Target, an SGNH hydrolase-type esterase domain-containing protein from Scleractinia: MAVRILAFGNSLTEGWCEFGTRFHPYTLKLQNLIESECKTESIDIVNRGVSGETIDEMNARLPEVLDEGGPFDIVIILGGTNDLGMRLDENGEPLFSRLRSLHELALRHSPLSVAVTVPETGYETMDGYTVVREKRLQVNALLKNFVQQCGSKMLVSDLATKLPRESLSDEDRRTLWADHLHFSPAGYDRMGEIIFEDIRHCLSKTLNA

Starting antibody Fv: VH: EVQLVQSGAEVKKPGASVKVSCKASGYNILFFFTYWVRQAPGQGLEWIGEIYALEDKENFNEKFKSRATLTVDTSTSTAYLELSSLRSEDTAVYYCARNFRLDYWGQGTLVTVSS VL: DIQMTQSPSSLSASVGDRVTITCKASQNIDERLAWFQQKPGKAPKGLIYSASIRQSGVPSRFSGSGSGTDFTLTISSLQPEDFATYYCQQRYSRVRTFGQGTKVEIK

Predicted structure:
């Protein structure tokens, strides 16, 4: 009986790099790491990242993904990067509310939902865009609080803290980041490692249930 | 609400240039590819090229590469297509679109090239 | 460049008919295909992206399927407002290409 994981999101889940001519999703590395640790049963990671999607578009799509592809033991959700720059006059609360809806739907179809925090962008230090940094930090704080309220039904993977952008050396940034929004292939592999470390203890629970 | 509004129709002589504008509202033009497509009378859609201002990235259909220039002015939220050395076969409706899914298109700009 | 070939180039149909339009790519494009509808005198309108995902506001009678090189747009029960020209577009390479179009006319 395979453990089934849904990776749901946009370009950072699909693994978009080289301006859309190459895809190197974090789920490749995640699959390899889980298979190395969990040798008894097969693992099925279903990647449903769609580059360019906003959270509203993800909310419209998720019901069909869950109905047609389910059931899933774990749902991993990353979204919000495409939304951050769109409504500069809004704070993070409306964006968080839409992210919460994704997780609430996921929990009606899966025993575990994993919230991945929204990573840095390269433009949030530019003139006129510093509000984006504030919004992102607010959304991530609200996500962490929501995960805490949900107890054992949810986990957070704090990608934003564990894979920074602006605090990296120039060399490390060029290694892990391809542009202002997207990781390099090495960056996506690092994302897979981070998510694996954050969920690995629940994999034993899921397999032994 | 996402909207793309283009400049009005143009009549040009062969050898001239035309500059079509595309004003975006409801989103930040910096963070998306702006896509340019044309349609000659009674014909299908022909991709011209695209521009992504955040990364200074441009791609062109080879057919237009030597004659087309794409720019974005983020302060006015406006993209521009300039096509030089016009010929009669450049007579077409020119469209801009927000990239990736082309889910939002401008209304089109008719460019007529005639002597 | 990746060539996109639509079939048929035109068809006649009645309200209520099931309509199927195919699009073939000259090489593998995974699921990176979009479908557009265009009515006379209007800009194209996006219907489907990633081969099978309906854009918000598109009626459920429109569906897309396929991967690799062979793709299909289906209209399950044709409505009066569906008489239009339909285009596919590959999004696999940066040099985007369209199919030649399929015109759906009233019988």
């Amino acid at each position: 009986m395979a453990v089934r994981i849904l990776a749901f999101g946009n370009s950072l889940t699909e693994g978009w790099c080289e301006f859309g001519t190459r895809f190197h999703p974090y789920t490749l590395k995640l699959q390899n790491l889980i298979e190395s640790e969990c040798k008894t049963e097969s693992i099925d990671i279903v990647n449903r990242g769609v580059s360019g999607e906003t959270i509203d578009e993800m909310n419209a799509r998720l019901p069909e993904v869950l109905d047609e592809g389910g059931p899933f033991d774990i749902v991993i959700i990353l979204g919000g990067t495409n939304d951050l720059g769109m409504r500069l006059d809004e704070n993070g609360e409306p964006l968080f509310s839409r992210l919460r809806s994704l997780h609430e739907l996921a929990l009606r179809h899966s025993p575990l939902s994993v919230a991945v925090t929204v990573p840095e962008t390269g433009y949030e230090t530019m003139d006129g865009y510093t509000v984006v940094r504030e919004k992102r930090l607010q959304v991530n704080a609200l996500l962490k609080n929501f995960v805490q309220q949900c107890g054992s039904k949810m986990l957070v993977s704090d990608l934003a803290t564990k894979l920074p952008r602006e605090s990296l050396s120039d060399e490390d940034r060029r290694t892990l980041w391809a542009d202002h929004l997207h990781f390099s292939p090495a960056g996506y592999d690092r994302m897979g490692e981070i998510i694996f470390e954050d969920i690995r203890h629940c994999l034993s629970k899921t397999l032994n249930a | 609400e996402v909207q793309l509004v283009q400049s009005g129709a143009e009549v040009k002589k062969p050898g001239a240039s035309v500059k079509v504008s595309c004003k975006a509202s409801g989103y930040n033009i910096l963070f998306f590819f702006t896509y340019w497509v044309r349609q000659a009378p009674g014909q299908g859609l022909e991709w011209i090229g695209e521009i992504y201002a955040l990364e200074d990235k441009e791609n062109f259909n080879e057919k237009f590469k030597s004659r087309a220039t794409l720019t974005v002015d983020t302060s006015t939220s406006t993209a521009y297509l300039e096509l030089s050395s016009l010929r009669s076969e450049d007579t077409a409706v020119y469209y801009c679109a927000r990239n990736f899914r082309l889910d939002y298109w401008g209304q089109g700009t008719l460019v007529t090239v005639s002597s | 460049d990746i060539q996109m070939t639509q079939s048929p180039s035109s068809l006649s149909a009645s309200v209520g008919d099931r309509v199927t339009i195919t699009c073939k790519a000259s090489q593998n494009i995974d699921e990176r295909l979009a479908w557009f509808q265009q009515k006379p005198g209007k800009a194209p309108k996006g219907l489907i992206y990633s081969a099978s995902i309906r854009q918000s506001g598109v009626p459920s009678r429109f569906s897309g399927s396929g991967s690799g090189t062979d793709f299909t747009l289906t209209i399950s029960s044709l409505q009066p407002e569906d008489f239009a020209t339909y285009y596919c577009q590959q999004r696999y390479s940066r040099v985007r290409t369209f199919g030649q179009g399929t015109k759906v006319e009233i019988k």

The site consisted largely of loops. In the starting design, the heavy chain contacted the target's F19, S51, G52, Y123, Y129 and D179 to L181, and formed a salt bridge with the helical E57. The light chain met F19 to T21, F23 and V50.

Numbering is sequential along each chain. Binder residues are marked heavy or light, and unmarked residues belong to the target. All structures and binding effects described here were computed, not measured in a laboratory.

## Edits across both chains

Heavy L54->Y, heavy D103->S, light R54->E and light R94->N gave a variant predicted to bind much more weakly. Heavy L54 had packed against Y123, H180 and L181, and light R94 against F19 and T21. The model could not place the variant reliably, so its contacts offered no explanation.

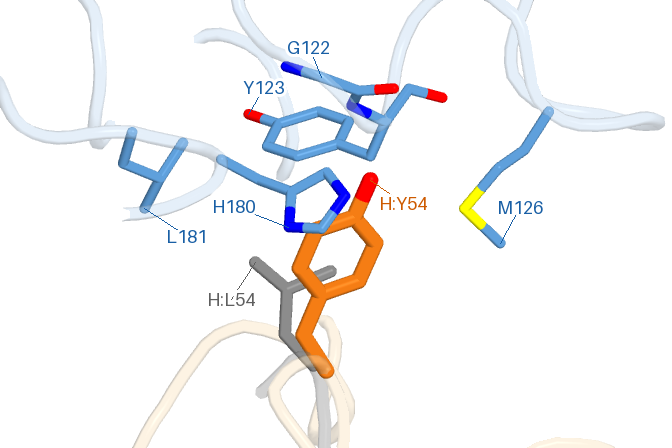
Heavy L54->Y near Y123, H180 and L181, with the old side chain gray, the new one orange and target residues blue. Only one of the repeated predictions is pictured each time, with dashes for its possible hydrogen bonds; the text counts only contacts that most of the models share.

## Isoleucine at heavy 101

Heavy R101->I, in CDR-H3, weakened predicted binding. The arginine's salt bridge with E57 gave way to isoleucine packing against V50. A nonpolar contact apparently could not replace a long, positive side chain on this partly acidic surface.

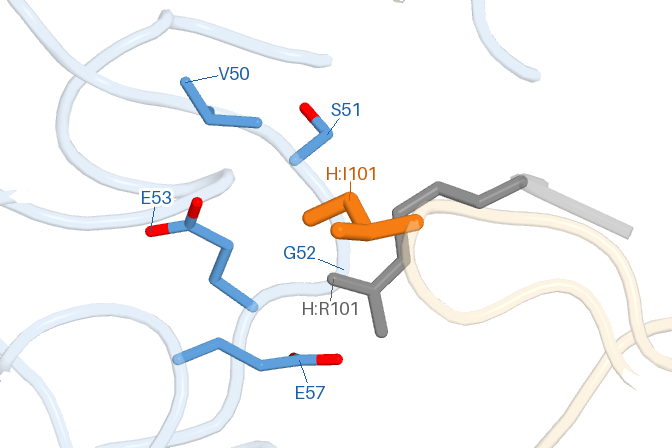
Heavy R101->I beside V50 to E53 and E57.

## Aspartate at heavy 55

With heavy E55->D, in CDR-H2, the variant was predicted to bind more tightly and became the best design so far. Aspartate kept both hydrogen bonds to H180, one of them to its backbone, and remained near the like-charged D179. It no longer touched F19, which heavy N59 now contacted, while heavy F33 reached W16 and light R54 paired with E64. The shorter acid may have held the same bonds with less flexibility to surrender.

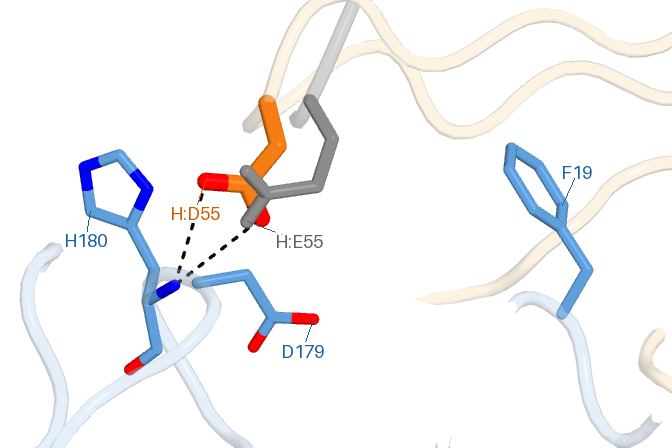
Heavy E55->D with F19, D179 and H180.

## Heavy 58 and 100, light 93 and 94

A variant carrying heavy E58->M, heavy F100->Q, light S93->L and light R94->F was less likely to bind, by the model. Heavy F100 had covered W16, S51 and G52, whereas glutamine reached only S51. Light 94 moved from F19 to T21, and the other two positions made little contact. Reduced nonpolar packing at heavy 100 was a plausible cost, though it was not isolated.

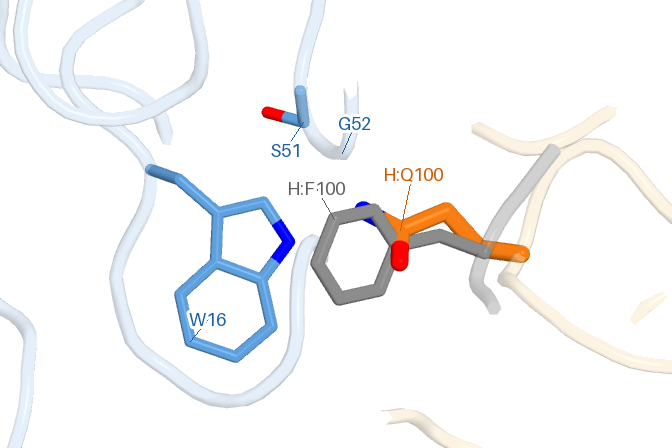
Heavy F100->Q next to W16, S51 and G52.

## All three heavy loops

Predicted binding weakened with heavy F33->L, Y52->F, N99->I and R101->K. Heavy L33 retained W16 and F19, heavy F52 gained F19 and D179, and heavy I99 made no lasting contact. Heavy K101 paired with E14 rather than E57 and lacked arginine's hydrogen bond to the S51 backbone, suggesting that positive charge alone did not reproduce arginine's role.

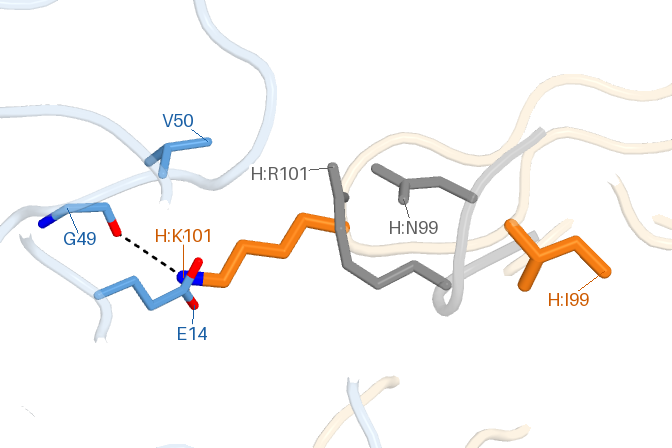
Heavy R101->K and N99->I near E14, G49 and V50, with the old binder laid onto the new pose.

## Heavy 50 and 52

Heavy E50->I with heavy Y52->F made binding far less likely, by the model. Both positions had only grazed the target, and now packed against F19 and L181, respectively. Elsewhere, heavy F32 lost N82 and light R94 lost F19. These changes hardly explained so large a decline; the two polar groups removed may have supported the binder's own loops.

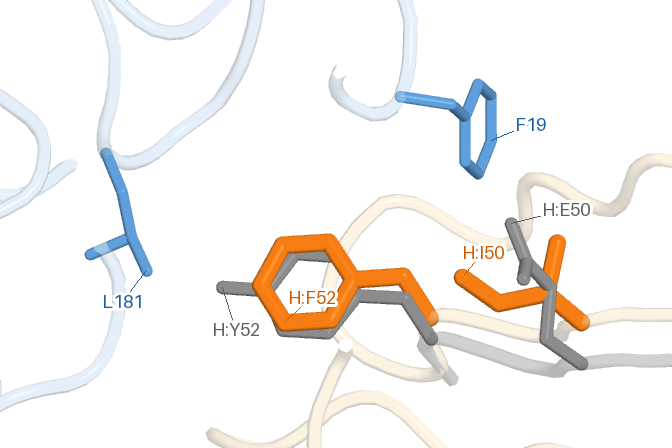
Heavy Y52->F and E50->I with F19 and L181.

## Heavy 33 and light 94

Heavy F33->I and light R94->M left predicted binding about the same, and neither was kept. Isoleucine largely gave up the ring's packing against W16 and F19, while methionine kept F19 and added T21. The loss and gain may have offset each other.

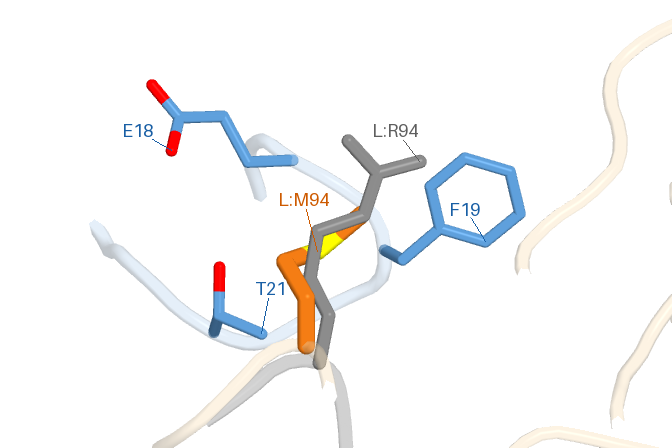
Light R94->M near E18, F19 and T21.

## Heavy 31 and 100

The pair heavy F31->I and heavy F100->P was predicted to tighten binding, and both were carried forward. Heavy 31 kept Y123 but exchanged G85 and Y129 for N82 and L181. Proline kept S51 and G52, released W16, and may have stiffened CDR-H3. Light R32 and light Y92 gained hydrogen bonds to the G20 backbone and R22, although the salt bridges from heavy R101 to E57 and light R54 to E64 disappeared. Compact nonpolar side chains seemed to fit, but neither edit could be credited alone.

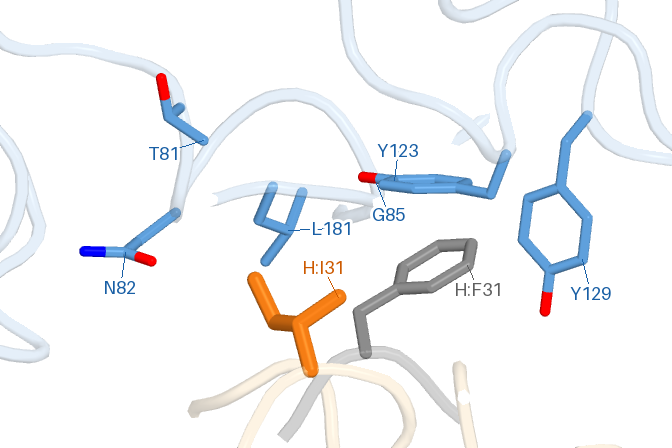
Heavy F31->I among N82, G85, Y123, Y129 and L181.

## Heavy 30 and 57

Heavy L30->F with heavy K57->Y was predicted to bind more weakly than the new best design. Phenylalanine added M126 to leucine's contacts with Y123 and Y129, and tyrosine lay against F19 as lysine had. However, heavy N59 lost F19, and light Y92 lost its hydrogen bonds to R22.

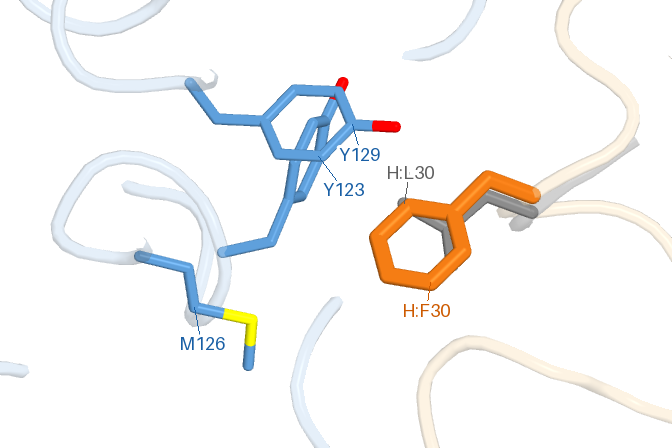
Heavy L30->F with Y123, M126 and Y129.

## Tyrosine at heavy 57

On its own, heavy K57->Y also lowered the modelled likelihood of binding. The position still touched F19, but heavy N59 again lost that contact, and light-chain hydrogen bonds to G20 and R22 were lost. The ring may have disturbed the fit around F19 in this pose, at a cost that the restored salt bridge between heavy R101 and E57 did not cover.

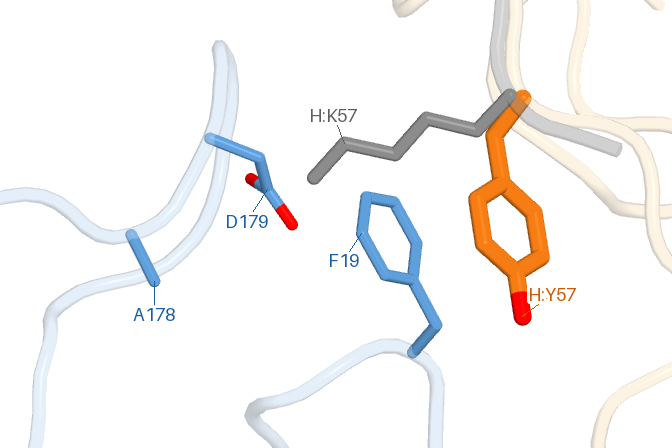
Heavy K57->Y beside F19, A178 and D179.

## Heavy 57 and 103

Combining heavy K57->Y with heavy D103->N likewise gave weaker predicted binding. Asparagine replaced a like-charge approach to E57 with a hydrogen bond, ordinarily a favorable exchange. Yet tyrosine, still on F19, was again accompanied by lost contacts at heavy N59 and light Y92, and may have masked any benefit.

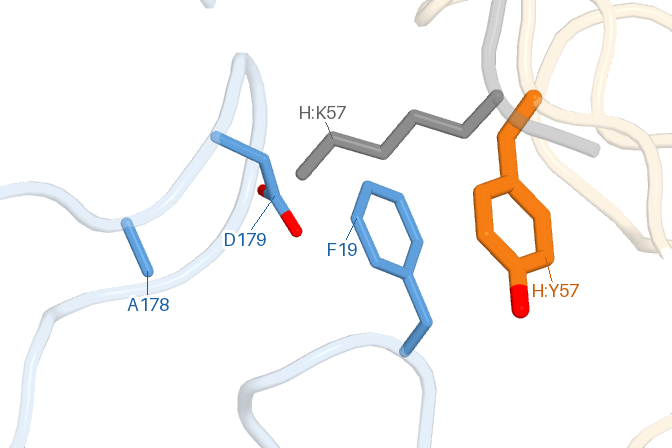
Heavy K57->Y near F19, A178 and D179 in the variant with heavy D103->N.

## Glutamine at heavy 55

The heavy D55->Q variant was less likely to bind, according to the model. Glutamine removed the like-charge pairing with D179 and kept the bond to the H180 backbone, but lost the one to the histidine side chain. Since glutamate had made both bonds and still trailed aspartate, short length and an acidic group probably both mattered.

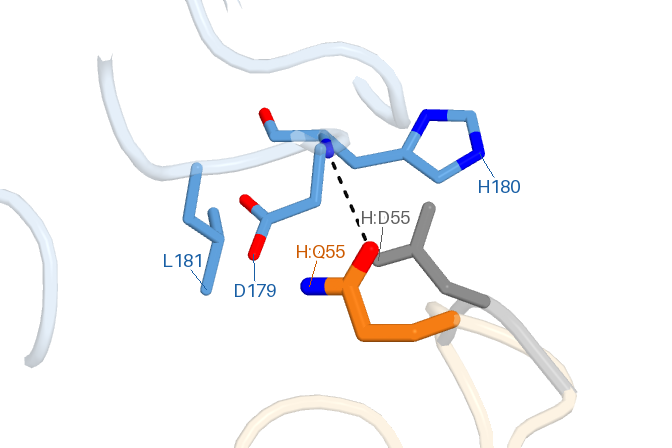
Heavy D55->Q with D179, H180 and L181.

## Light loops 1 and 3

Light L33->V, R91->F, R94->L and V95->P together were predicted to bind more tightly, and all four entered the best design so far. Light 91, previously just brushing G20 and T21, now packed against F23, and light 94 moved from F19 to T21. Light 33 and 95 stayed away from the target, so any effect was presumably indirect.

The pose also shifted. Heavy Y52 gained W16 and a hydrogen bond to the F19 backbone, and heavy N28 bonded to the G85 backbone, while heavy L30, I31 and F33 each lost a contact. Nonpolar side chains may have suited the T21 and F23 surface better than arginines, but individual contributions remained unresolved.

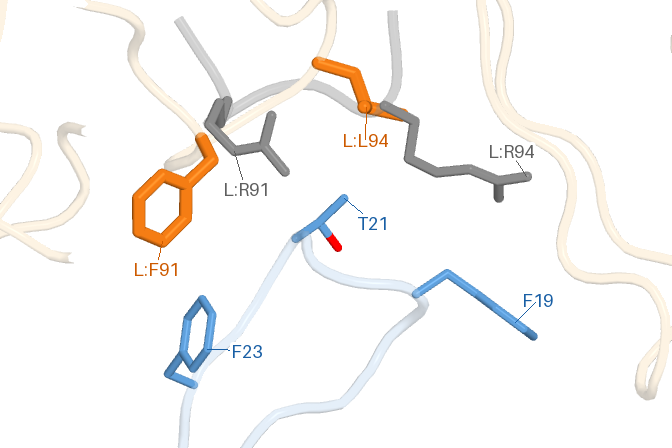
Light R94->L and R91->F with F19, T21 and F23.

## Heavy 31, 32, 52 and 101

Much weaker binding was predicted for heavy I31->P, F32->I, Y52->V and R101->H. Proline traded G85 and Y123 for L181, and isoleucine lost most of the packing on G52 and N82. Valine could not reproduce tyrosine's contacts with W16 and F19, and histidine lost both the E57 salt bridge and the S51 backbone bond. The shorter side chains probably undid several anchors at once.

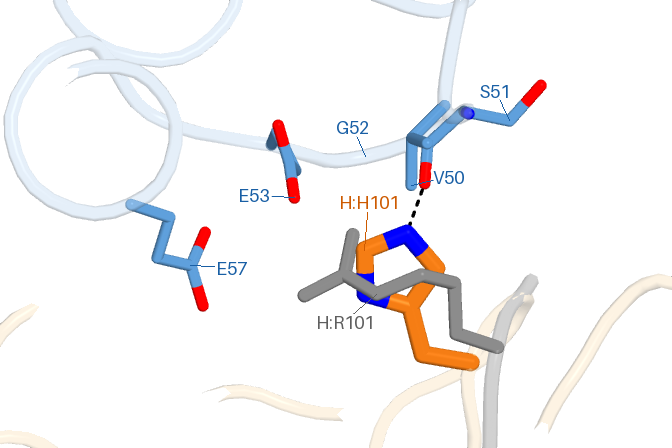
Heavy R101->H beside V50 to E53 and E57.

## Heavy 30 and 57 with the edited light chain

Heavy L30->F and heavy K57->Y, applied to this later design, left the modelled likelihood of binding roughly unchanged and were not kept. Phenylalanine added M126 alongside Y129 and tyrosine stayed on F19, while heavy Y52 lost W16 and its bond to the F19 backbone. The pair's earlier cost therefore appeared to depend on the surrounding design.

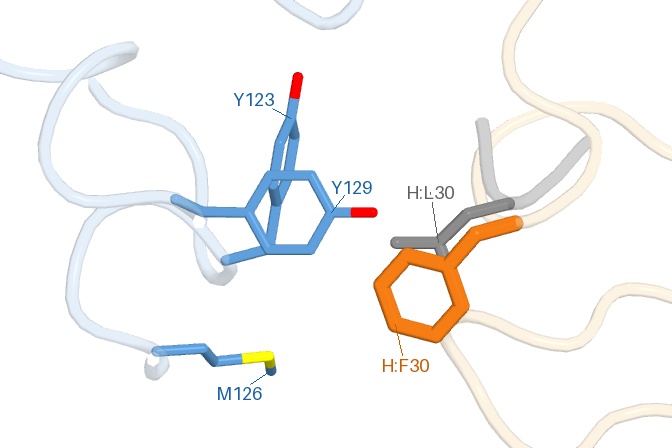
Heavy L30->F near Y123, M126 and Y129 in the design with the edited light chain.

## What the predictions favored

The best design overall was predicted to bind much more tightly than the start, with a confidently modelled interface. It carried heavy F31->I, E55->D and F100->P, and light L33->V, R91->F, R94->L and V95->P.

Final sequence: VH: EVQLVQSGAEVKKPGASVKVSCKASGYNILIFFTYWVRQAPGQGLEWIGEIYALDDKENFNEKFKSRATLTVDTSTSTAYLELSSLRSEDTAVYYCARNPRLDYWGQGTLVTVSS VL: DIQMTQSPSSLSASVGDRVTITCKASQNIDERVAWFQQKPGKAPKGLIYSASIRQSGVPSRFSGSGSGTDFTLTISSLQPEDFATYYCQQFYSLPRTFGQGTKVEIK

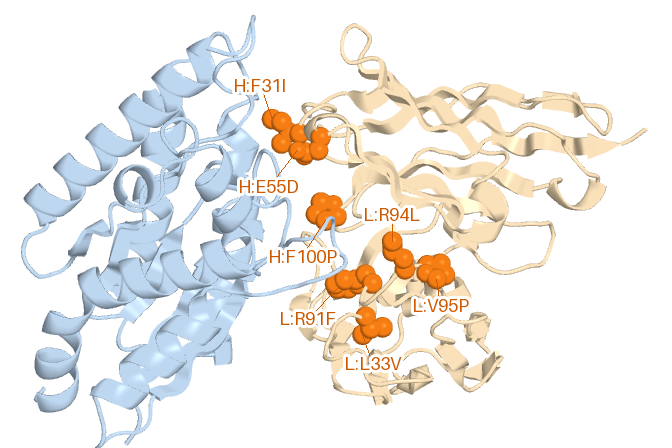
The final complex, with the target pale blue, the binder pale orange and side chains differing from the start as orange spheres.

Single edits gave the clearest evidence. The predictions favored a short acid at heavy 55 to hydrogen-bond with H180, despite nearby D179, and arginine at heavy 101, which reached E57 and the S51 backbone. Lysine remained the safer choice at heavy 57, against F19.

Grouped edits supported compact nonpolar residues at heavy 31, against G85 and Y123, and heavy 100, against S51 and G52. They also supported phenylalanine at light 91 for F23, leucine at light 94 for T21, and tyrosine at heavy 52 for W16 and F19. Heavy F32 and L54 supplied further packing, while light R32 and R54 paired with E14 and E64.

The predictions argued against lengthening heavy 55, replacing heavy R101, or removing the polar groups of heavy E50 and Y52 together. Adding aromatic bulk at heavy 30 and 57 brought no predicted benefit.